# Mutating a helical minibinder against an alanyl-tRNA synthetase family protein

The starting design is a 64-residue minibinder that lays two helices against a bacterial alanyl-transfer RNA synthetases family profile domain-containing protein. Every structure and binding outcome here is computed, not measured.

Target sequence: MPKDYDPSMHSAEHILNQTMVRMYNCGRCVNAHIEKKKSRIDYKFNREISPEEISEIEKRVNEIINQNLPVREEFISREEAESRYNLSKLPEDAGDRIRIIHIGDYDSCPCSGVHVKSTAEIGKFKIISSSYSNNLLRLRFKLGKDS

Starting binder: NKLARIEKILEDMEENDEIMASLVKWYAGALDDPVARKEFEELAADYIAEMAELRKELKEVLAQ

Structure prediction before any mutation:
């Protein structure tokens, strides 16, 4: 996944993933396309979501962002990571030391991309489109100024 | 190549239209709320500006 050139978008994706898991138990995203201006994220899902649900997702994600949580990395053995996490999204050549990204106590997942150092750097999260087709819910979001 | 650039521009226009379609659906019933109205106006301005940039890029490609 091409997540190398926007730490704020990438960190926002992790927060969104955990929020979707907590709200819907749908799993983390199955596809993500991270860009500087906007990002597109796909989830396994069984329906379209309502405007009220869009607002609730935005509220929860922004509440996490506004907690100014530290974003930390941890390296653990591949054996330990396999027992605790899903490694299927990591590159095959990730090696024996697996990088885990922690966003405070809110989210933890294996990830090889760049991230912010604090959620304070992310900015205001806004969902700008939602569509559903073929058991995929597609969301697009942008990040605004933090003011 | 020229054709590939044109196809990418058209794809970006379609994506921008999908965004606007969602925004219209979500905000159509909320325009009485000044916060929602301001949010919609700002997002619509983004749509208009991005579409203007895409049209300009398309004209430049077609002129080559």

On binder helix 1, Ile19, Ser22, Leu23 and Trp26 cover the target strand from Ile127 to Ser130. Around them, acidic side chains from both helices pair with the target's Lys37, Lys38, Arg40, Lys126, Arg140 and Lys142. Each variant is built from and compared with the template, meaning the best design so far.

## 1. Serine 22 to threonine

Mutating serine 22 to threonine is predicted to diminish binding sharply. Binder Ser22 rests against target Ser129 and hydrogen bonds to the backbone of target Ser130, whereas the variant cannot be placed reliably. Threonine keeps a hydroxyl, but its extra methyl probably crowds the strand.

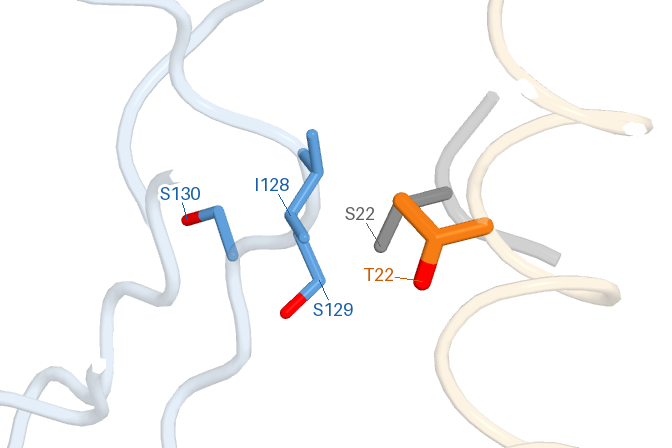
Serine 22 (gray) to threonine (orange), with target Ile128, Ser129 and Ser130 in blue. Here and below, any dashes link polar atoms that lie close in one sampled model; a bond that most other predictions lack is treated as absent in the text.

## 2. Serine 22 to leucine, glutamate 50 to aspartate

With serine 22 to leucine and glutamate 50 to aspartate, the design ranks far lower. No dependable binding mode emerges. Leucine adds bulk and cannot make serine's hydrogen bond, while aspartate may fall short of target Lys38, the partner of binder Glu50. Either mutation could be responsible.

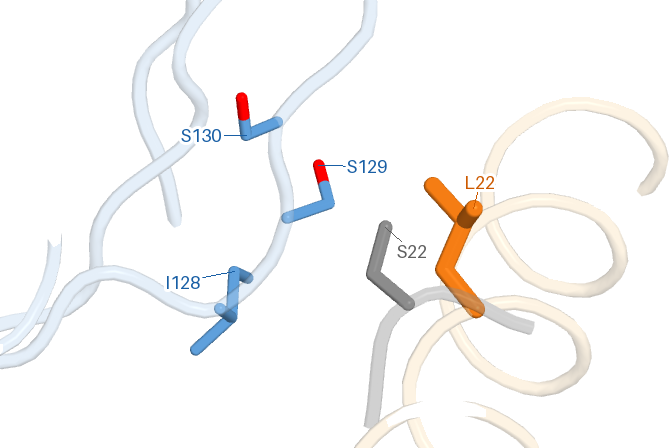
Serine 22 to leucine, beside target Ile128, Ser129 and Ser130.

## 3. Serine 22 to asparagine

Changing serine 22 to asparagine lowers predicted affinity. The binder's placement is again uncertain, although the penalty is smaller than with threonine. Asparagine can donate hydrogen bonds, so polarity alone seems insufficient: every replacement tried is larger than serine, suggesting little room against the target strand.

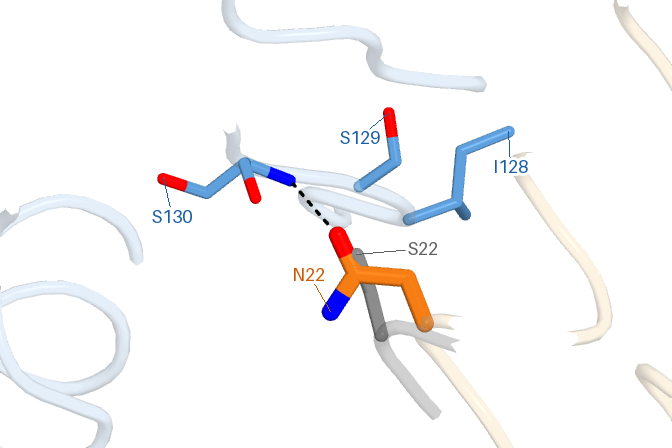
Serine 22 to asparagine, with target Ile128, Ser129 and Ser130.

## 4. Glutamate 15 to alanine, glutamate 53 to aspartate

Computed binding goes down steeply with glutamate 15 to alanine plus glutamate 53 to aspartate. In the template, binder Glu15 forms salt bridges with target Arg40 and Arg140, and binder Glu53 with target Lys37. The variant has no trustworthy pose. Removing one acid and shortening the other plausibly disrupts these pairings, but the effects cannot be separated.

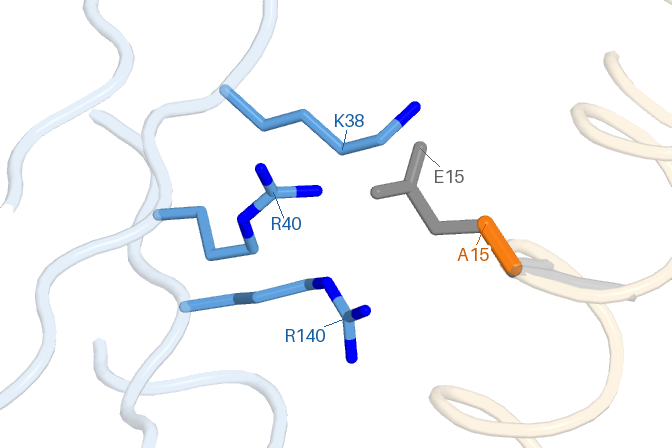
Glutamate 15 to alanine, overlaid on the template's pose, with target Lys38, Arg40 and Arg140.

## 5. Aspartate 46 to valine

The aspartate 46 to valine variant is predicted to bind far more weakly. Asp46, on binder helix 2, pairs with target Lys142, and without it the binder finds no convincing position. Valine presumably leaves that lysine facing a hydrophobic group that cannot balance its charge.

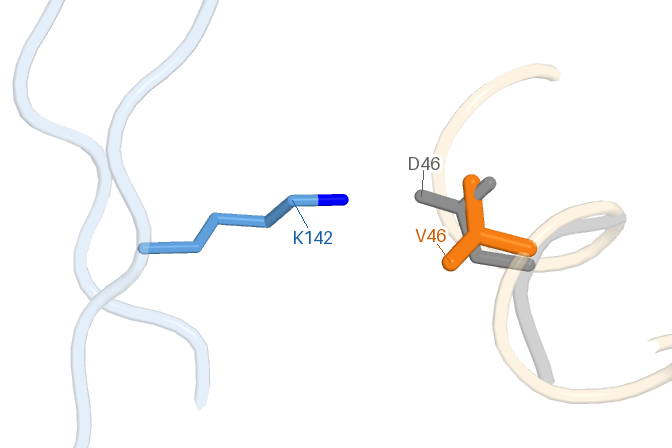
Aspartate 46 to valine, overlaid on the template's pose, with target Lys142.

## 6. Tryptophan 26 to leucine

Mutating tryptophan 26 to leucine is predicted to boost binding, and this variant becomes the template. Leucine still touches Pro51 and Ile54 on the target helix but gives up the strand from Ile127 to Ser130. Binder Glu50 and Glu53 also lose their salt bridges. These losses do not explain the gain, though the smaller side chain may be easier to accommodate in this background.

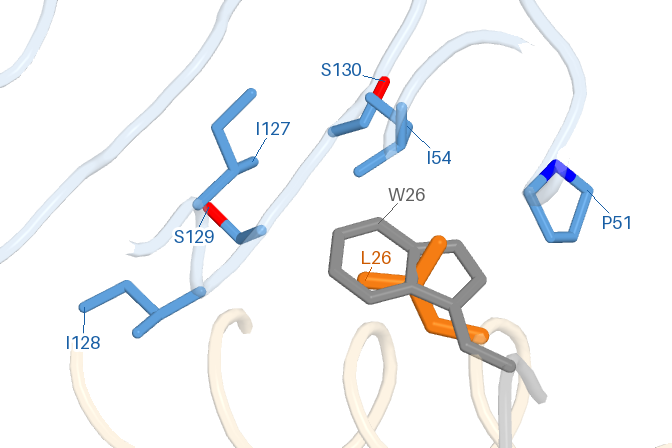
Tryptophan 26 to leucine, with target Pro51, Ile54 and Ile127 through Ser130.

## 7. Tyrosine 47 to glutamate

Predicted affinity is higher with tyrosine 47 to glutamate, which is carried forward. This helix 2 position trades packing against target Ile128 for salt bridges with target Lys38 and Lys142. Binder Glu50 also switches from target Lys37 to Lys38, while binder Glu15 lets go of that lysine. An acid likely suits this basic patch better than an aromatic ring does.

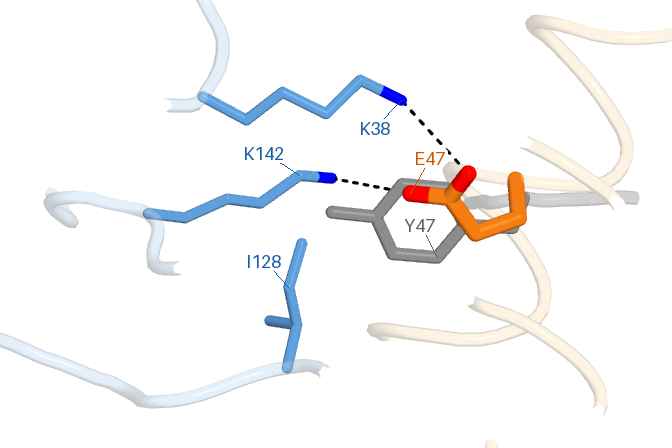
Tyrosine 47 to glutamate, among target Lys38, Ile128 and Lys142.

## 8. Alanine 36 to lysine, phenylalanine 40 to tyrosine

Combining alanine 36 to lysine with phenylalanine 40 to tyrosine ranks higher, so both join the template. Neither original helix 2 residue engages the target consistently. Now binder Lys36 forms a salt bridge with target Glu58, and binder Tyr40 grazes target Ile54, Ser55 and Ile127. Meanwhile, binder Tyr27 and Glu39 lose their polar contacts with target Lys126. Reaching toward the target helix may outweigh that loss, but neither mutation is tested alone.

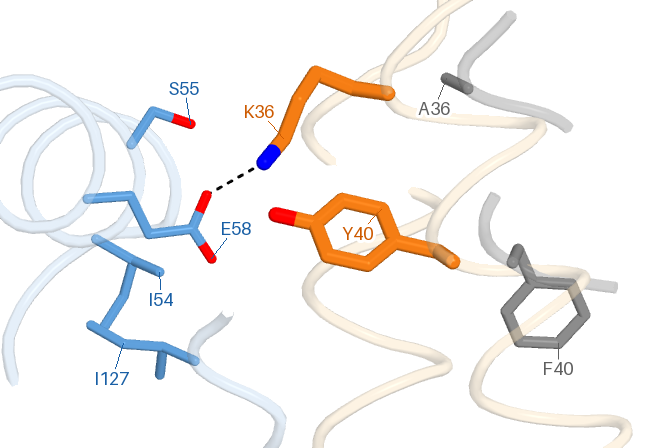
Alanine 36 to lysine and phenylalanine 40 to tyrosine, with target Ile54, Ser55, Glu58 and Ile127.

## 9. Leucine 26 to tryptophan, alanine 45 to glutamate

Computed binding goes up with leucine 26 to tryptophan and alanine 45 to glutamate, and both are kept. Where leucine touches target Pro51 and Ile54, tryptophan spans Ile54 and Ile128 through Ser130. Binder position 45 makes no lasting contact before or after. Binder Ser22 gains a hydrogen bond to target Ser129, and binder Lys36 exchanges target Glu58 for a hydrogen bond to Ser55.

Since leucine ranks higher in variant 6, the intervening mutations may have changed how the ring fits. Alternatively, the added negative charge may help at a distance on this basic surface.

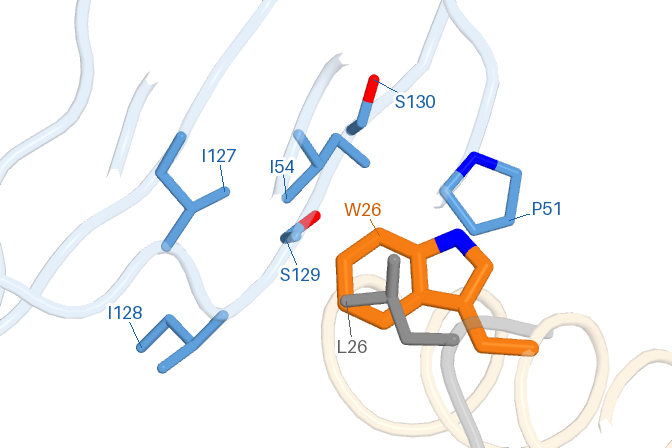
Leucine 26 to tryptophan, with target Pro51, Ile54 and Ile127 through Ser130.

## 10. Glutamate 15 to tyrosine

Changing glutamate 15 to tyrosine makes predicted affinity much lower. Binder Glu15 lies against target Lys38 and Arg140 and forms a salt bridge with the latter. Tyrosine still touches target Arg140 and hydrogen bonds to target His33 and Arg40, but those new contacts do not compensate. The bulky ring may unsettle the fit, as binder Ser22 loses its hydrogen bond to target Ser129 and binder Leu43 leaves target Ile128.

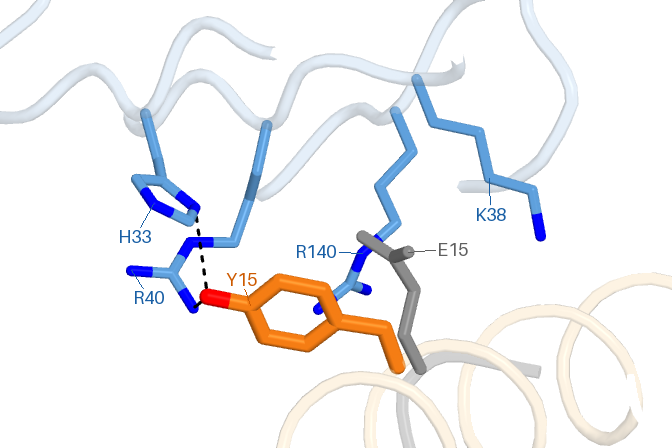
Glutamate 15 to tyrosine, among target His33, Lys38, Arg40 and Arg140.

## 11. Glutamate 47 to aspartate

The glutamate 47 to aspartate variant ranks lower. The salt bridge to target Lys38 disappears, and aspartate finds no stable partner, although binder Asn16 picks up a hydrogen bond to that lysine. With charge unchanged, the likely problem is a side chain one methylene too short.

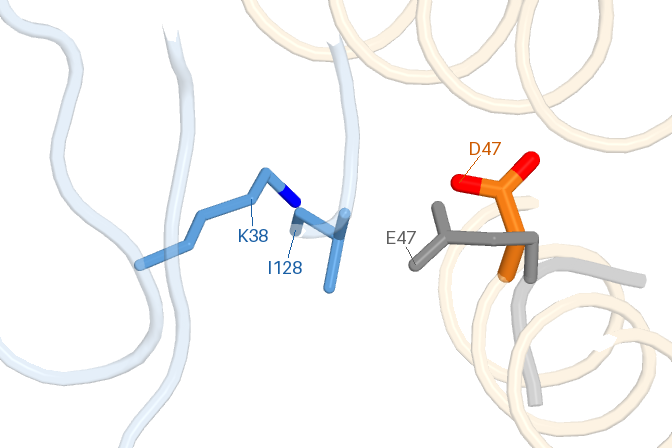
Glutamate 47 to aspartate, with target Lys38 and Ile128.

## 12. Isoleucine 19 to lysine

Mutating isoleucine 19 to lysine is predicted to diminish binding greatly. Binder Ile19 nestles among target Lys38, Ile128, Ser129 and Arg140, and the variant yields no reliable complex. Lysine probably both spoils the hydrophobic packing and puts a positive charge between basic neighbors.

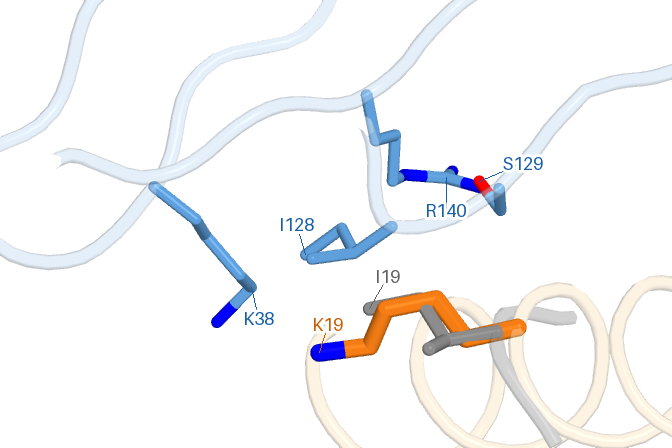
Isoleucine 19 to lysine, among target Lys38, Ile128, Ser129 and Arg140.

## 13. Glutamate 50 to tyrosine

With glutamate 50 to tyrosine, the binder is predicted to bind more weakly. A salt bridge from helix 2 to target Lys38 gives way to glancing contact with target Lys37 and Lys38. These loop lysines appear to prefer a carboxylate to a neutral ring.

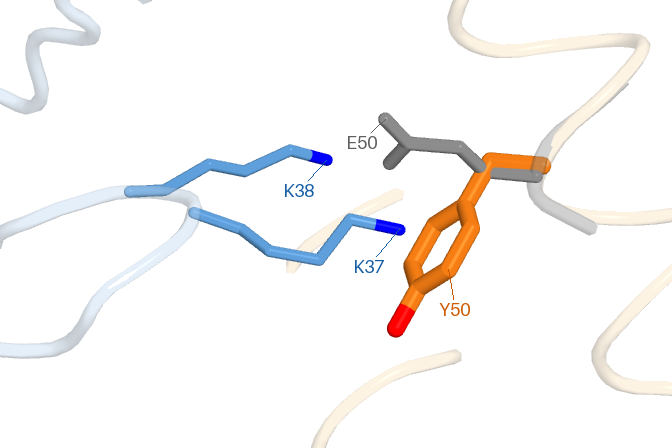
Glutamate 50 to tyrosine, beside target Lys37 and Lys38.

## 14. Isoleucine 19 to tyrosine, glutamate 50 to tryptophan

Pairing isoleucine 19 to tyrosine with glutamate 50 to tryptophan sends computed binding far down. The pose is too uncertain to read new contacts from. Tyrosine may overfill isoleucine's space beside target Ile128, and tryptophan cannot form the salt bridge to target Lys38, but each mutation's share is unknown.

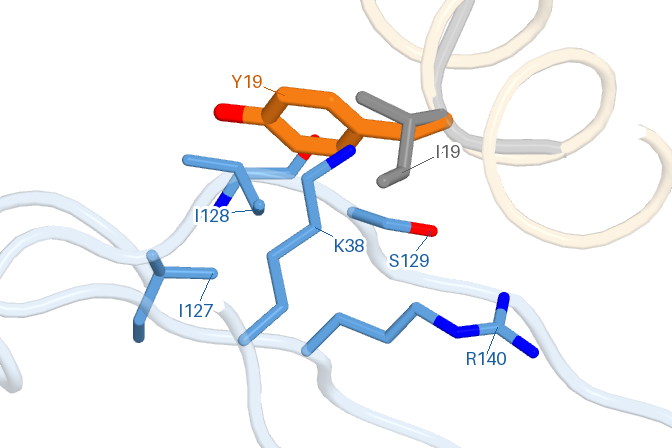
Isoleucine 19 to tyrosine, overlaid on the template's pose, with target Lys38, Ile127 through Ser129 and Arg140.

## 15. Leucine 43 to lysine

Predicted affinity is lower after mutating leucine 43 to lysine. On binder helix 2, leucine leans on target Lys126 and Ile128. Lysine instead pairs with target Glu58 and hydrogen bonds to the backbone of target Ile127, while binder Glu39 loses its salt bridge to target Lys126. The new polar contacts apparently do not repay the lost packing and the cost of drawing a charge out of water.

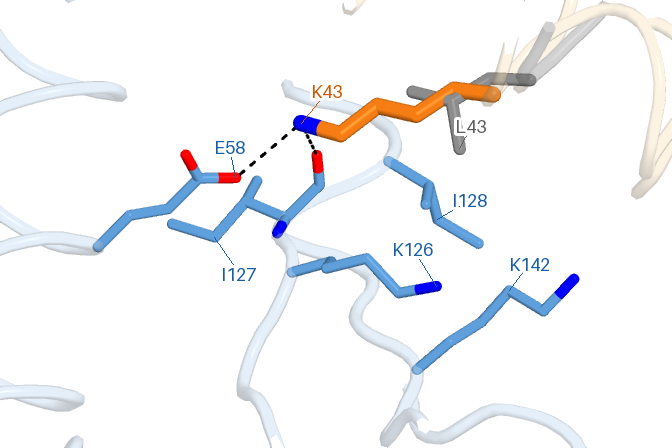
Leucine 43 to lysine, with target Glu58, Lys126, Ile127, Ile128 and Lys142.

## 16. Lysine 36 to valine

Changing lysine 36 to valine ranks lower. Binder Lys36 hydrogen bonds to target Ser55, while valine makes no persistent contact. The long polar side chain seems worth having despite possible repulsion from nearby target Lys126. Valine's poorer helix propensity may also contribute.

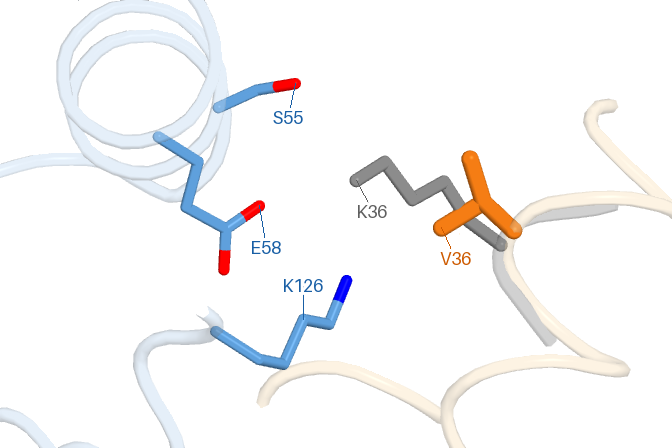
Lysine 36 to valine, with target Ser55, Glu58 and Lys126.

## 17. Glutamate 15 to glutamine

Mutating glutamate 15 to glutamine leaves predicted affinity about the same, so the template keeps glutamate. Glutamine preserves the packing against target Lys38 and Arg140 and replaces the salt bridge to Arg140 with a hydrogen bond. Removing a negative charge near target Glu35 may offset any cost. Set beside the tyrosine result, this suggests that shape and hydrogen bonding matter more here than charge.

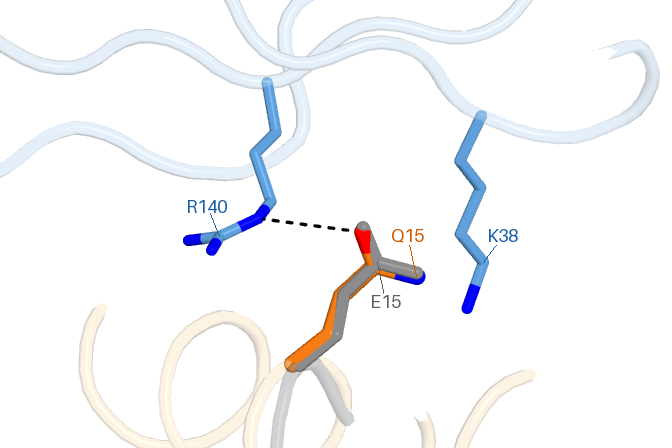
Glutamate 15 to glutamine, beside target Lys38 and Arg140.

## What the predictions favor

The best design overall is variant 9, which ranks far higher than the start. It carries alanine 36 to lysine, phenylalanine 40 to tyrosine, alanine 45 to glutamate and tyrosine 47 to glutamate, with tryptophan back at position 26. Its interface is predicted with confidence.

Final binder: NKLARIEKILEDMEENDEIMASLVKWYAGALDDPVKRKEYEELAEDEIAEMAELRKELKEVLAQ

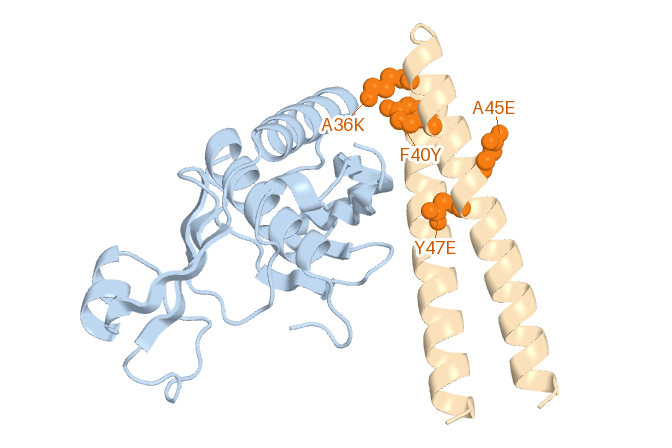
The final complex, with the target pale blue, the binder pale orange and side chains that differ from the start as orange spheres.

Along the target strand from Lys126 to Ser130, the predictions favor a close, uncharged fit. On the binder, that means aliphatic side chains at 19 and 43 and a small serine at 22 that hydrogen bonds to the target backbone. Position 26 takes a hydrophobic residue against target Ile54, and the choice between leucine and tryptophan may depend on the rest of the sequence.

Around that core, they favor binder acids facing the target's lysines: Asp46 for Lys142, and Glu47 and Glu50 for Lys38, with glutamate's full reach at 47. Binder position 15 accepts glutamate or glutamine against target Arg140, and lysine at binder position 36 extends the interface to the target helix.

The changes to avoid are enlarging binder position 22, putting lysine at 19 or 43, shortening the acid at 47, and replacing the acids at 15, 46 or 50 with aromatic or hydrophobic side chains.